# Fitting a helical minibinder to the sheet of CyaY

An exposed β-sheet offers a binder little to reach into. On the iron-sulfur cluster assembly protein CyaY from Histophilus somni, valines and a tryptophan lie among polar and charged side chains, so a partner has to cover greasy surface without stranding polar groups away from water. Here the partner was a 69-residue minibinder. All structures and outcomes were computed rather than measured, so every statement about binding is a prediction from a modelled interface.

Target sequence: MNIAEYHQNIEQVWLQIEEQLEEQGCDVDCDTQGSVFTITFADRSQIVVNKQEPLLELWLASKAGGFHFAFKNNQWIAQDGKLFWQCLEQACLAHGEQVSFS

Starting binder: MDKEEREEIRRLLLILYRQTVKALRELEERVPSRGDKNEKEVEKIKALIEALKTMIKQLAKQIEALAEQ

Here is the predicted structure of the unmutated complex.
């Protein structure tokens, strides 16, 4: 995957996050600053998603810790086999919002 | 942004920062001290090291800005 493809894939991640949070009625605010995409919940708690461009990865940080995903077989997947979208769903649920990104 | 929000995002950015530093350190350990690898591989590893250093500086600036409030 080249850098242009990486950025296209990341843009699709941002669009999907925003679209599904809005469509499913989640009470959140999304903001992007530099490489960091932030989801802020009604209780002011947060999840951050980082473009780790030098490694061509997608990183997720929440109160559960930090997780790293590489793009393989059209999926963002961690070394242990966990999918980014499932981890994000679990993180959102821990912050009080039930949402599906599938 | 109130104080609780700044502290929360600062904690999350610190997680990303520390993990980026760890990734940098691991990559630095892969650089051959004697040049046993081919020239293109060494140059690629060094370029990644510099890109990670840049990311670390950017994260540090964001973290510092949040602490100044």
């Amino acid at each position: 995957m080249n850098i242009a493809e990486y950025h296209q894939n990341i843009e699709q991640v941002w669009l999907q996050i925003e679209e599904q949070l809005e469509e499913q009625g989640c009470d959140v605010d999304c903001d992007t600053q530099g490489s960091v995409f932030t989801i802020t919940f009604a209780d002011r708690s947060q999840i951050v998603v980082n473009k780790q461009e030098p490694l061509l990865e997608l990183w997720l940080a929440s109160k559960a810790g930090g997780f790293h995903f590489a793009f393989k077989n059209n999926q963002w997947i961690a070394q242990d086999g966990k999918l980014f979208w499932q981890c994000l769903e679990q993180a959102c649920l821990a912050h009080g919002e039930q949402v599906s990104f599938s | 942004m109130d104080k609780e929000e700044r502290e929360e995002i600062r904690r999350l950015l610190l997680i990303l920062y520390r993990q980026t530093v760890k990734a940098l350190r691991e990559l630095e350990e892969r650089v051959p001290s004697r040049g046993d690898k081919n020239e293109k591989e060494v140059e690629k590893i060094k370029a990644l090291i510099e890109a990670l250093k840049t990311m670390i500086k950017q994260l540090a600036k964001q973290i510092e800005a949040l602490a100044e409030q």

The binder's helix 1 lay across the sheet, running from the target's R44 and Q46 past V48 to W59 and H68. Helix 2 met the target's S35, Q52, P54 and L55. In each round, a script mutated the working design, meaning the best binder so far, and the variant was compared with it.

## The flanks of the two helices

In round 1, the interaction made by the E8I+A23N+Q62I variant was predicted to lose much of its strength against the starting design. Binder E8 had rested on the target's Q46, while A23 had grazed target L55 and Q62 had grazed target Q33 and V36. The variant could not be placed reliably on the target, so there were no new contacts to read and no single mutation to blame.

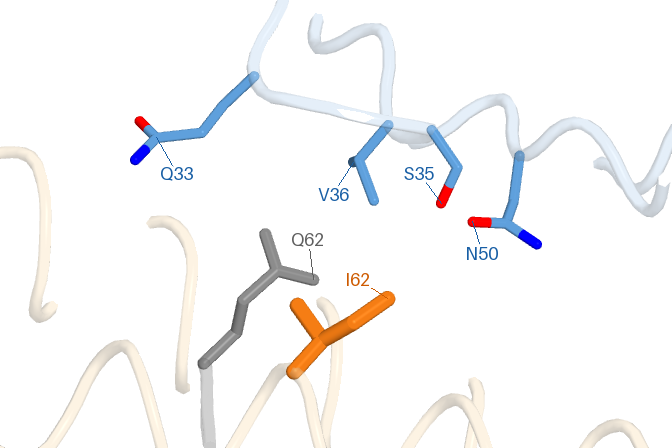
Q62I near target Q33, S35, V36 and N50, with the old side chain in gray, the new one in orange and the target's residues in blue. Throughout, dashed lines are the polar contacts of just the one model drawn; the text follows the consensus of the predictions, so the two can differ.

Round 2 tried R11E, and the computed result was tighter binding. Neither residue at this helix 1 position kept a contact with the target. Elsewhere, binder E4 lost its salt bridge to target R44, and binder L12 left target A61. The contacts did not explain the gain, but R11E entered the working design.

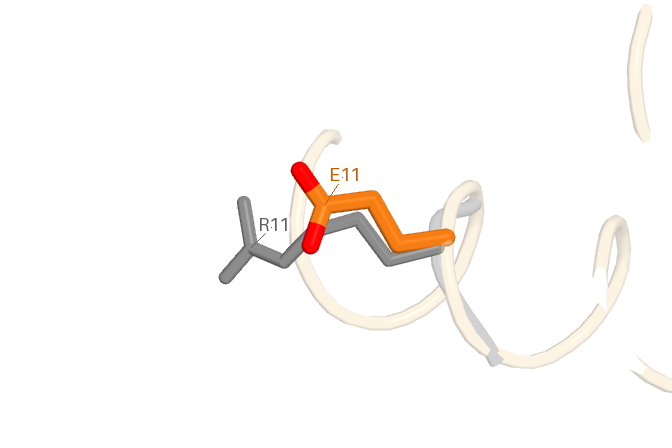
R11E, with no target residue close enough to be drawn.

The E5K+L52Y variant of round 3 was expected to lose a great deal of affinity. Binder E5 had formed a salt bridge with target R44, and binder L52 had sat against target P54 and L55. No dependable binding geometry emerged. Lysine may have been repelled by the arginine, or tyrosine may have been too bulky for the leucine's place.

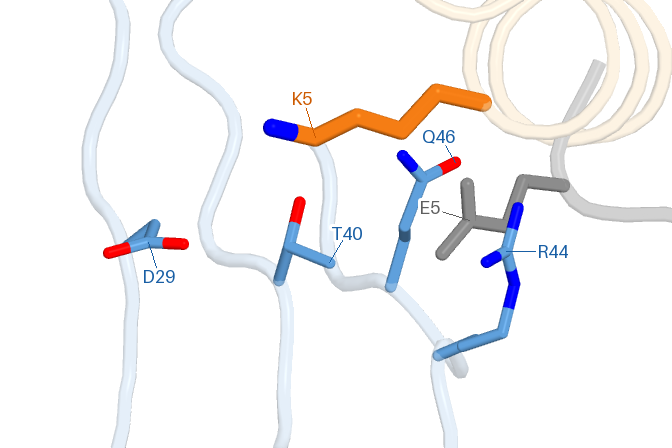
E5K beside target D29, T40, R44 and Q46.

Round 4 tested Q62I alone, and the modelled interaction lost strength against the working design. In that design, the helix 2 glutamine donated a hydrogen bond to the backbone of target Q33. Isoleucine could not do so, and only brushed target Q33 and V36. It probably gave up a polar contact without supplying enough packing in return.

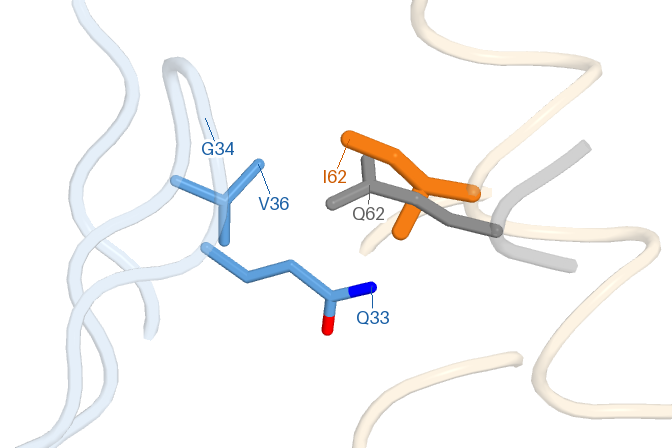
Q62I beside target Q33, G34 and V36.

## The middle of the sheet and its borders

Computed for L16F in round 5 was weaker binding. Binder L16, midway along helix 1, had nestled among the target's V48, N50, W59 and A61. Phenylalanine kept those neighbours and added V49 and L60, but binder L12 lost target I47 and binder M55 lost target S35. The rigid ring may have pushed the helices out of their fit, a reminder that touching more residues need not mean packing better.

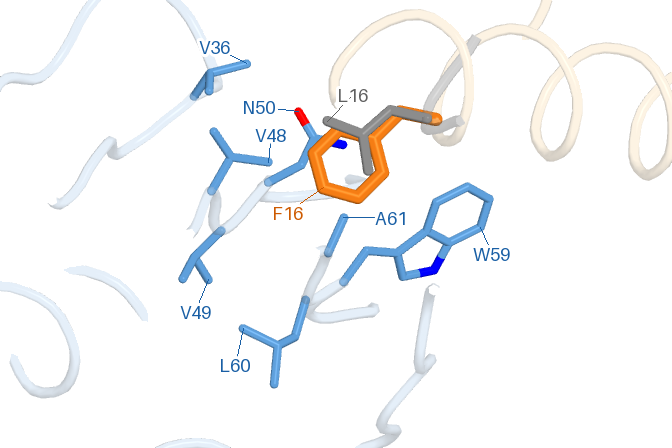
L16F among target V36, V48, V49, N50, W59, L60 and A61.

In round 6, the I9W+L13K+A23V variant was predicted to lose affinity sharply. Binder I9 had packed against target T38 and made a backbone hydrogen bond with target Q46, whereas tryptophan merely leaned on Q46. Lysine at 13 gave up the leucine's contact with target V36. Valine at 23 reached target W59 and H68, while binder L16 lost W59 and binder Q19 lost its hydrogen bond to H68. Helix 1 appeared to have shifted, though no one mutation could be held responsible.

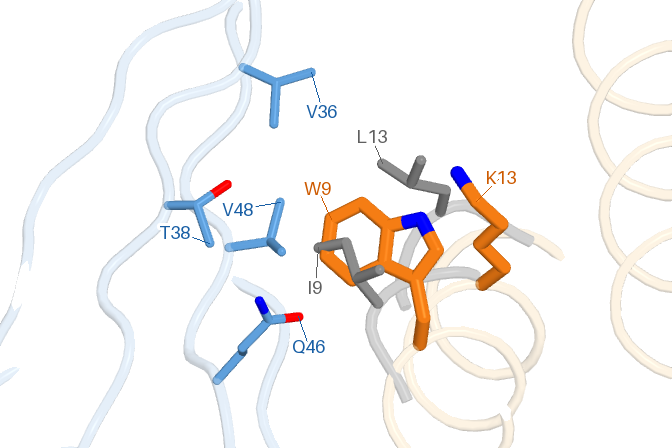
I9W and L13K near target V36, T38, Q46 and V48.

The interaction made by round 7's I9L+L12F variant was modelled as weaker than the working design's. Leucine at 9 kept the backbone hydrogen bond with target Q46 but no longer touched T38. Phenylalanine at 12 traded target I47 for A61, and binder L16 came away from target V48 and A61. The ring may have propped the helix off the sheet, although the loss at position 9 could also have mattered.

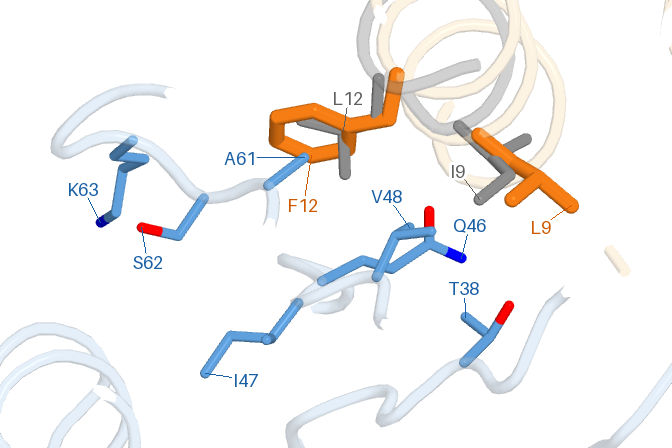
L12F and I9L near target T38, Q46, I47, V48, A61, S62 and K63.

For M55V in round 8, the computation gave far weaker binding. The helix 2 methionine had reached the target's S35 and Q52, and with valine the binder had no reliable placement. Valine is short, branches close to the backbone and is less at home in a helix, so it plausibly could not span the same gap.

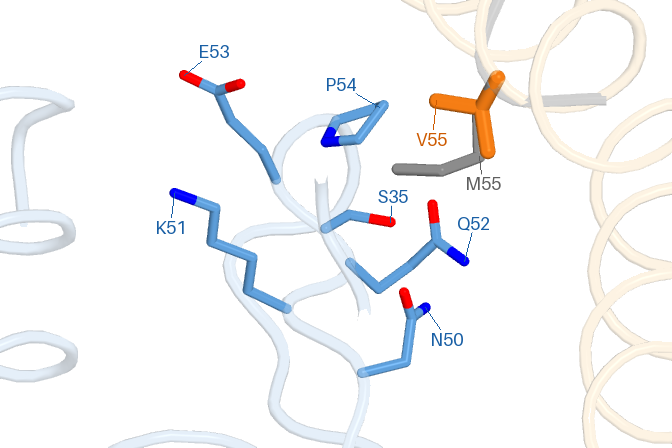
M55V, laid onto the earlier design's pose, near target S35, N50, K51, Q52, E53 and P54.

Round 9's I9R+Q62M variant was predicted to gain a great deal of affinity. Arginine at 9 kept the packing on target T38, lay along and hydrogen-bonded to target Q46, and formed a new salt bridge with target D31. Its long hydrocarbon stem and charged tip seemed suited to a surface with an acid at its edge. Methionine at 62 lost the glutamine's hydrogen bond but settled onto target Q33 and V36, which isoleucine had only skimmed. Neither mutation was tested alone, so the credit was shared, and both were carried forward.

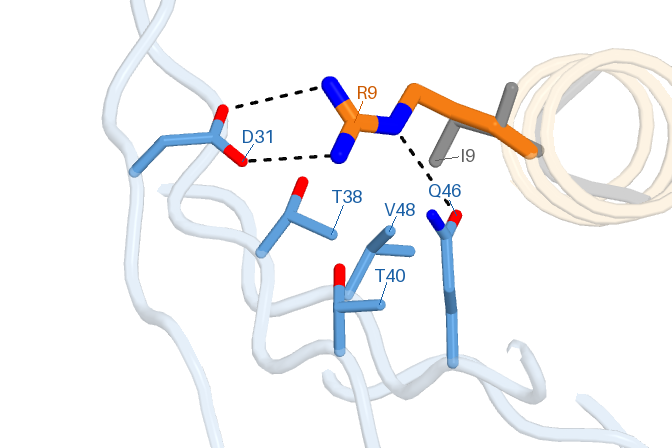
I9R beside target D31, T38, T40, Q46 and V48.

## Around the target's W59 and H68

In round 10, the modelled interaction of the L13M+Q19R variant lost strength against the new working design. Methionine at 13 touched target V36, as leucine had. Arginine at 19 preserved the glutamine's packing on target W59 and H68 and its hydrogen bond to H68, but lost target G66. Such modest differences did not clearly explain the decline.

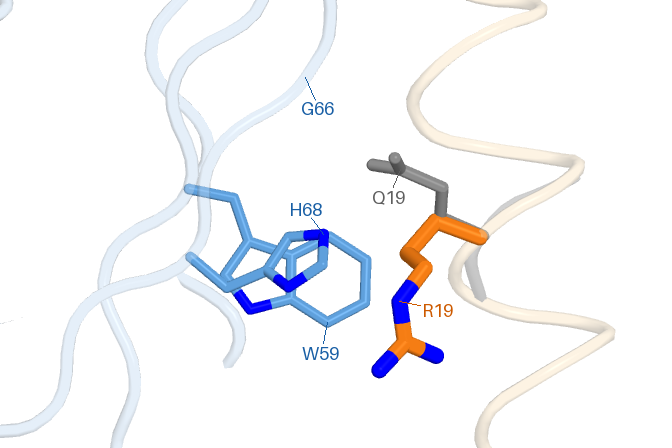
Q19R beside target W59, G66 and H68.

Round 11 brought L16M+A23I, with a computed result of much weaker binding. Like phenylalanine before it, methionine at 16 extended to target V49 and L60. Isoleucine at 23 pressed on target L55 and W59, which alanine had scarcely reached. Meanwhile, binder Q19 left target G66 and binder M55 left target S35. Crowding from either or both larger residues was a plausible cause.

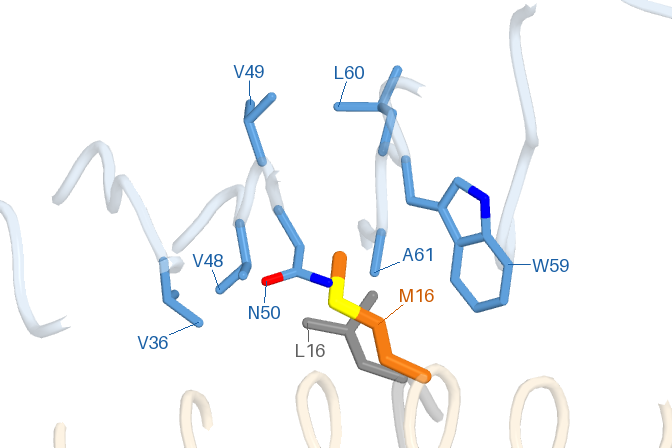
L16M among target V36, V48, V49, N50, W59, L60 and A61.

The Q19M variant of round 12 was expected to keep about the affinity of the working design. Methionine gave up the hydrogen bond to target H68, retained packing on W59, G66 and H68, and added F67. Nonpolar contact may have offset the missing bond, which suggested that the bond was dispensable. The mutation was not kept.

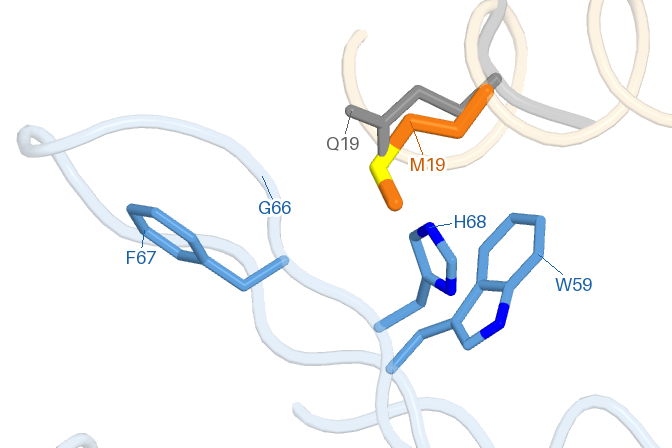
Q19M beside target W59, G66, F67 and H68.

In round 13, the interaction made by the Q19D+L27Q+A51G variant was predicted to gain strength. Aspartate at 19 held on to target W59 and H68, including the hydrogen bond, and lost G66. Since arginine had shown the same pattern, those contacts alone could not explain the gain. Glutamine at 27 came just within reach of target L55, and glycine at 51 loosened the contact with target P54. Elsewhere, binder I15 gained target G65 and binder L48 gained target L55, while binder M55 lost S35. Smaller residues may have let the helices settle differently. All three mutations joined the working design, their separate effects unknown.

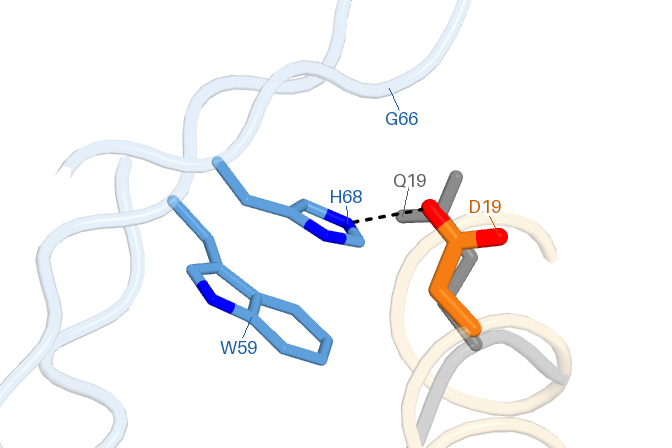
Q19D beside target W59, G66 and H68.

## From the rim to the centre and back

Computed for E8T+Q58E in round 14 was essentially unaltered binding. Threonine at 8 rested on target S45 and Q46, just as glutamate had. On helix 2, Q58 had made no lasting contact, whereas glutamate hydrogen-bonded to the side chain and backbone of target S35. Exposed hydrogen bonds often do little more than replace bonds to water, which may be why the pair earned no place in the working design.

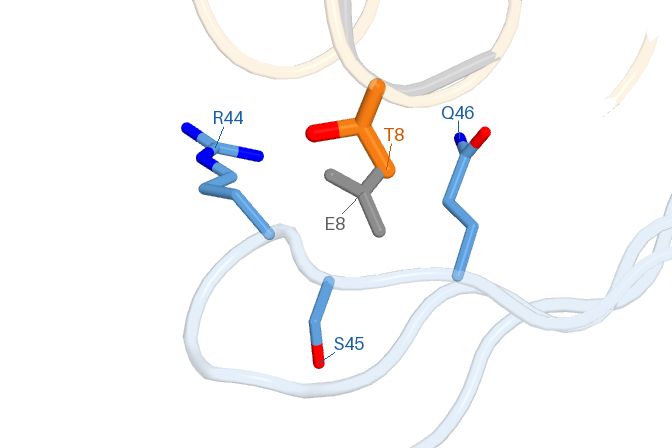
E8T beside target R44, S45 and Q46.

Round 15's L12F+L13K+L16F variant was predicted to suffer a large loss of affinity. Phenylalanine at 12 again swapped target I47 for A61, and phenylalanine at 16 spread onto target V36 and V49. Lysine at 13 stayed against V36 and found a hydrogen bond to target Q33. However, binder R9 lost a hydrogen bond to target Q46, binder E5 left target R44, and binder I15 left target A61. Two rings and a charge in place of the leucines probably disturbed the seating of helix 1.

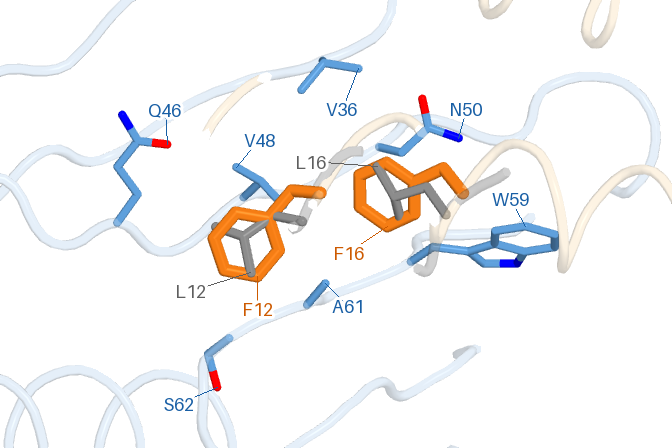
L16F and L12F among target V36, Q46, V48, N50, W59, A61 and S62.

In round 16, the modelled interaction of the K40E+Q58E variant stayed about as strong as the working design's. Position 40 on helix 2 made no persistent contact with either charge. Glutamate at 58 repeated its hydrogen bonds to target S35, again without evident benefit, and the pair was left behind.

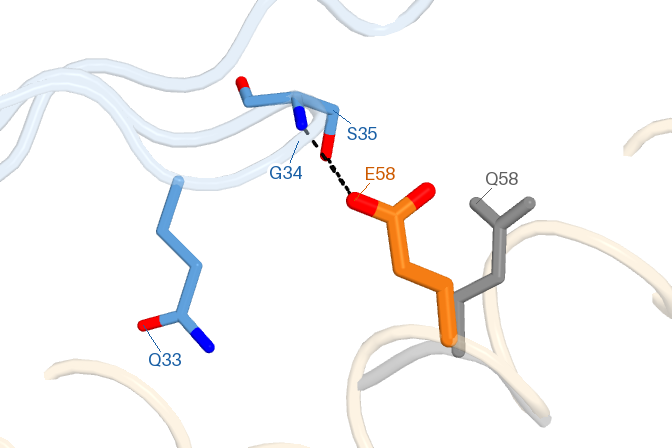
Q58E beside target Q33, G34 and S35.

For L48R in round 17, computed binding was also about unchanged. The helix 2 leucine had packed against target P54 and L55, which arginine only grazed, and binder M55 regained target S35. The leucine's contact seemed to be either minor or easily compensated, and L48R was not adopted.

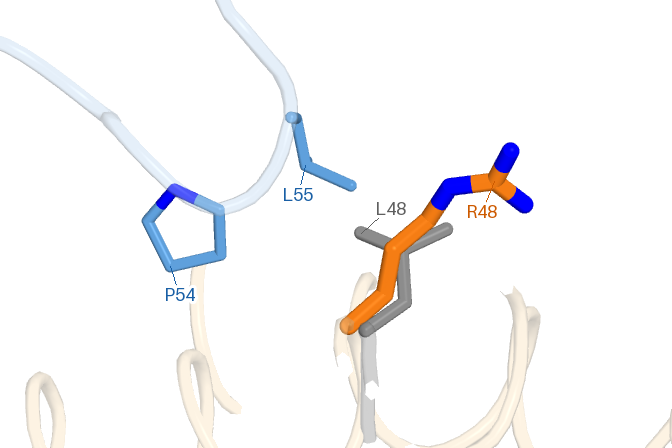
L48R beside target P54 and L55.

## The whole interface

The best design overall came from round 13 and carried I9R+R11E+Q19D+L27Q+A51G+Q62M. Its modelled interface was confidently placed, and it was predicted to bind far better than the starting design.

Final binder: MDKEEREERRELLLILYRDTVKALREQEERVPSRGDKNEKEVEKIKALIEGLKTMIKQLAKMIEALAEQ

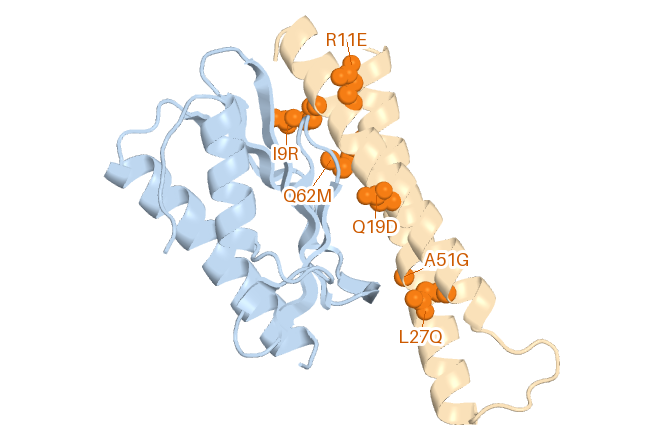
The final complex, with the target in pale blue, the binder in pale orange and the side chains that differ from the start as orange spheres.

At the centre, the predictions favored leucines at binder positions 12, 13 and 16, covering the target's V36, I47, V48, W59 and A61. On helix 2, they favored a long, flexible methionine at 55 against target Q52, with L52 retained against target P54 and L55. The largest predicted gain paired an arginine at 9, reaching target D31 and Q46, with a methionine at 62 over target Q33 and V36. The best design also kept acidic residues at 2 and 5 near target R44, and a glutamate at 11 whose benefit was unexplained. Position 19, against target W59 and H68, accepted polar or nonpolar side chains, with aspartate in the best combination.

The predictions argued against phenylalanine at 16, valine at 55 and isoleucine at 62, each tested alone. With less certainty, because other mutations came along, they also disfavored phenylalanine at 12, lysine at 5 or 13, tryptophan at 9, tyrosine at 52 and residues larger than alanine at 23. Overall, they favored moderately sized aliphatic side chains against the sheet and complementary charges at its edge, while extra bulk in the centre and added hydrogen bonds to target S35 brought no predicted advantage.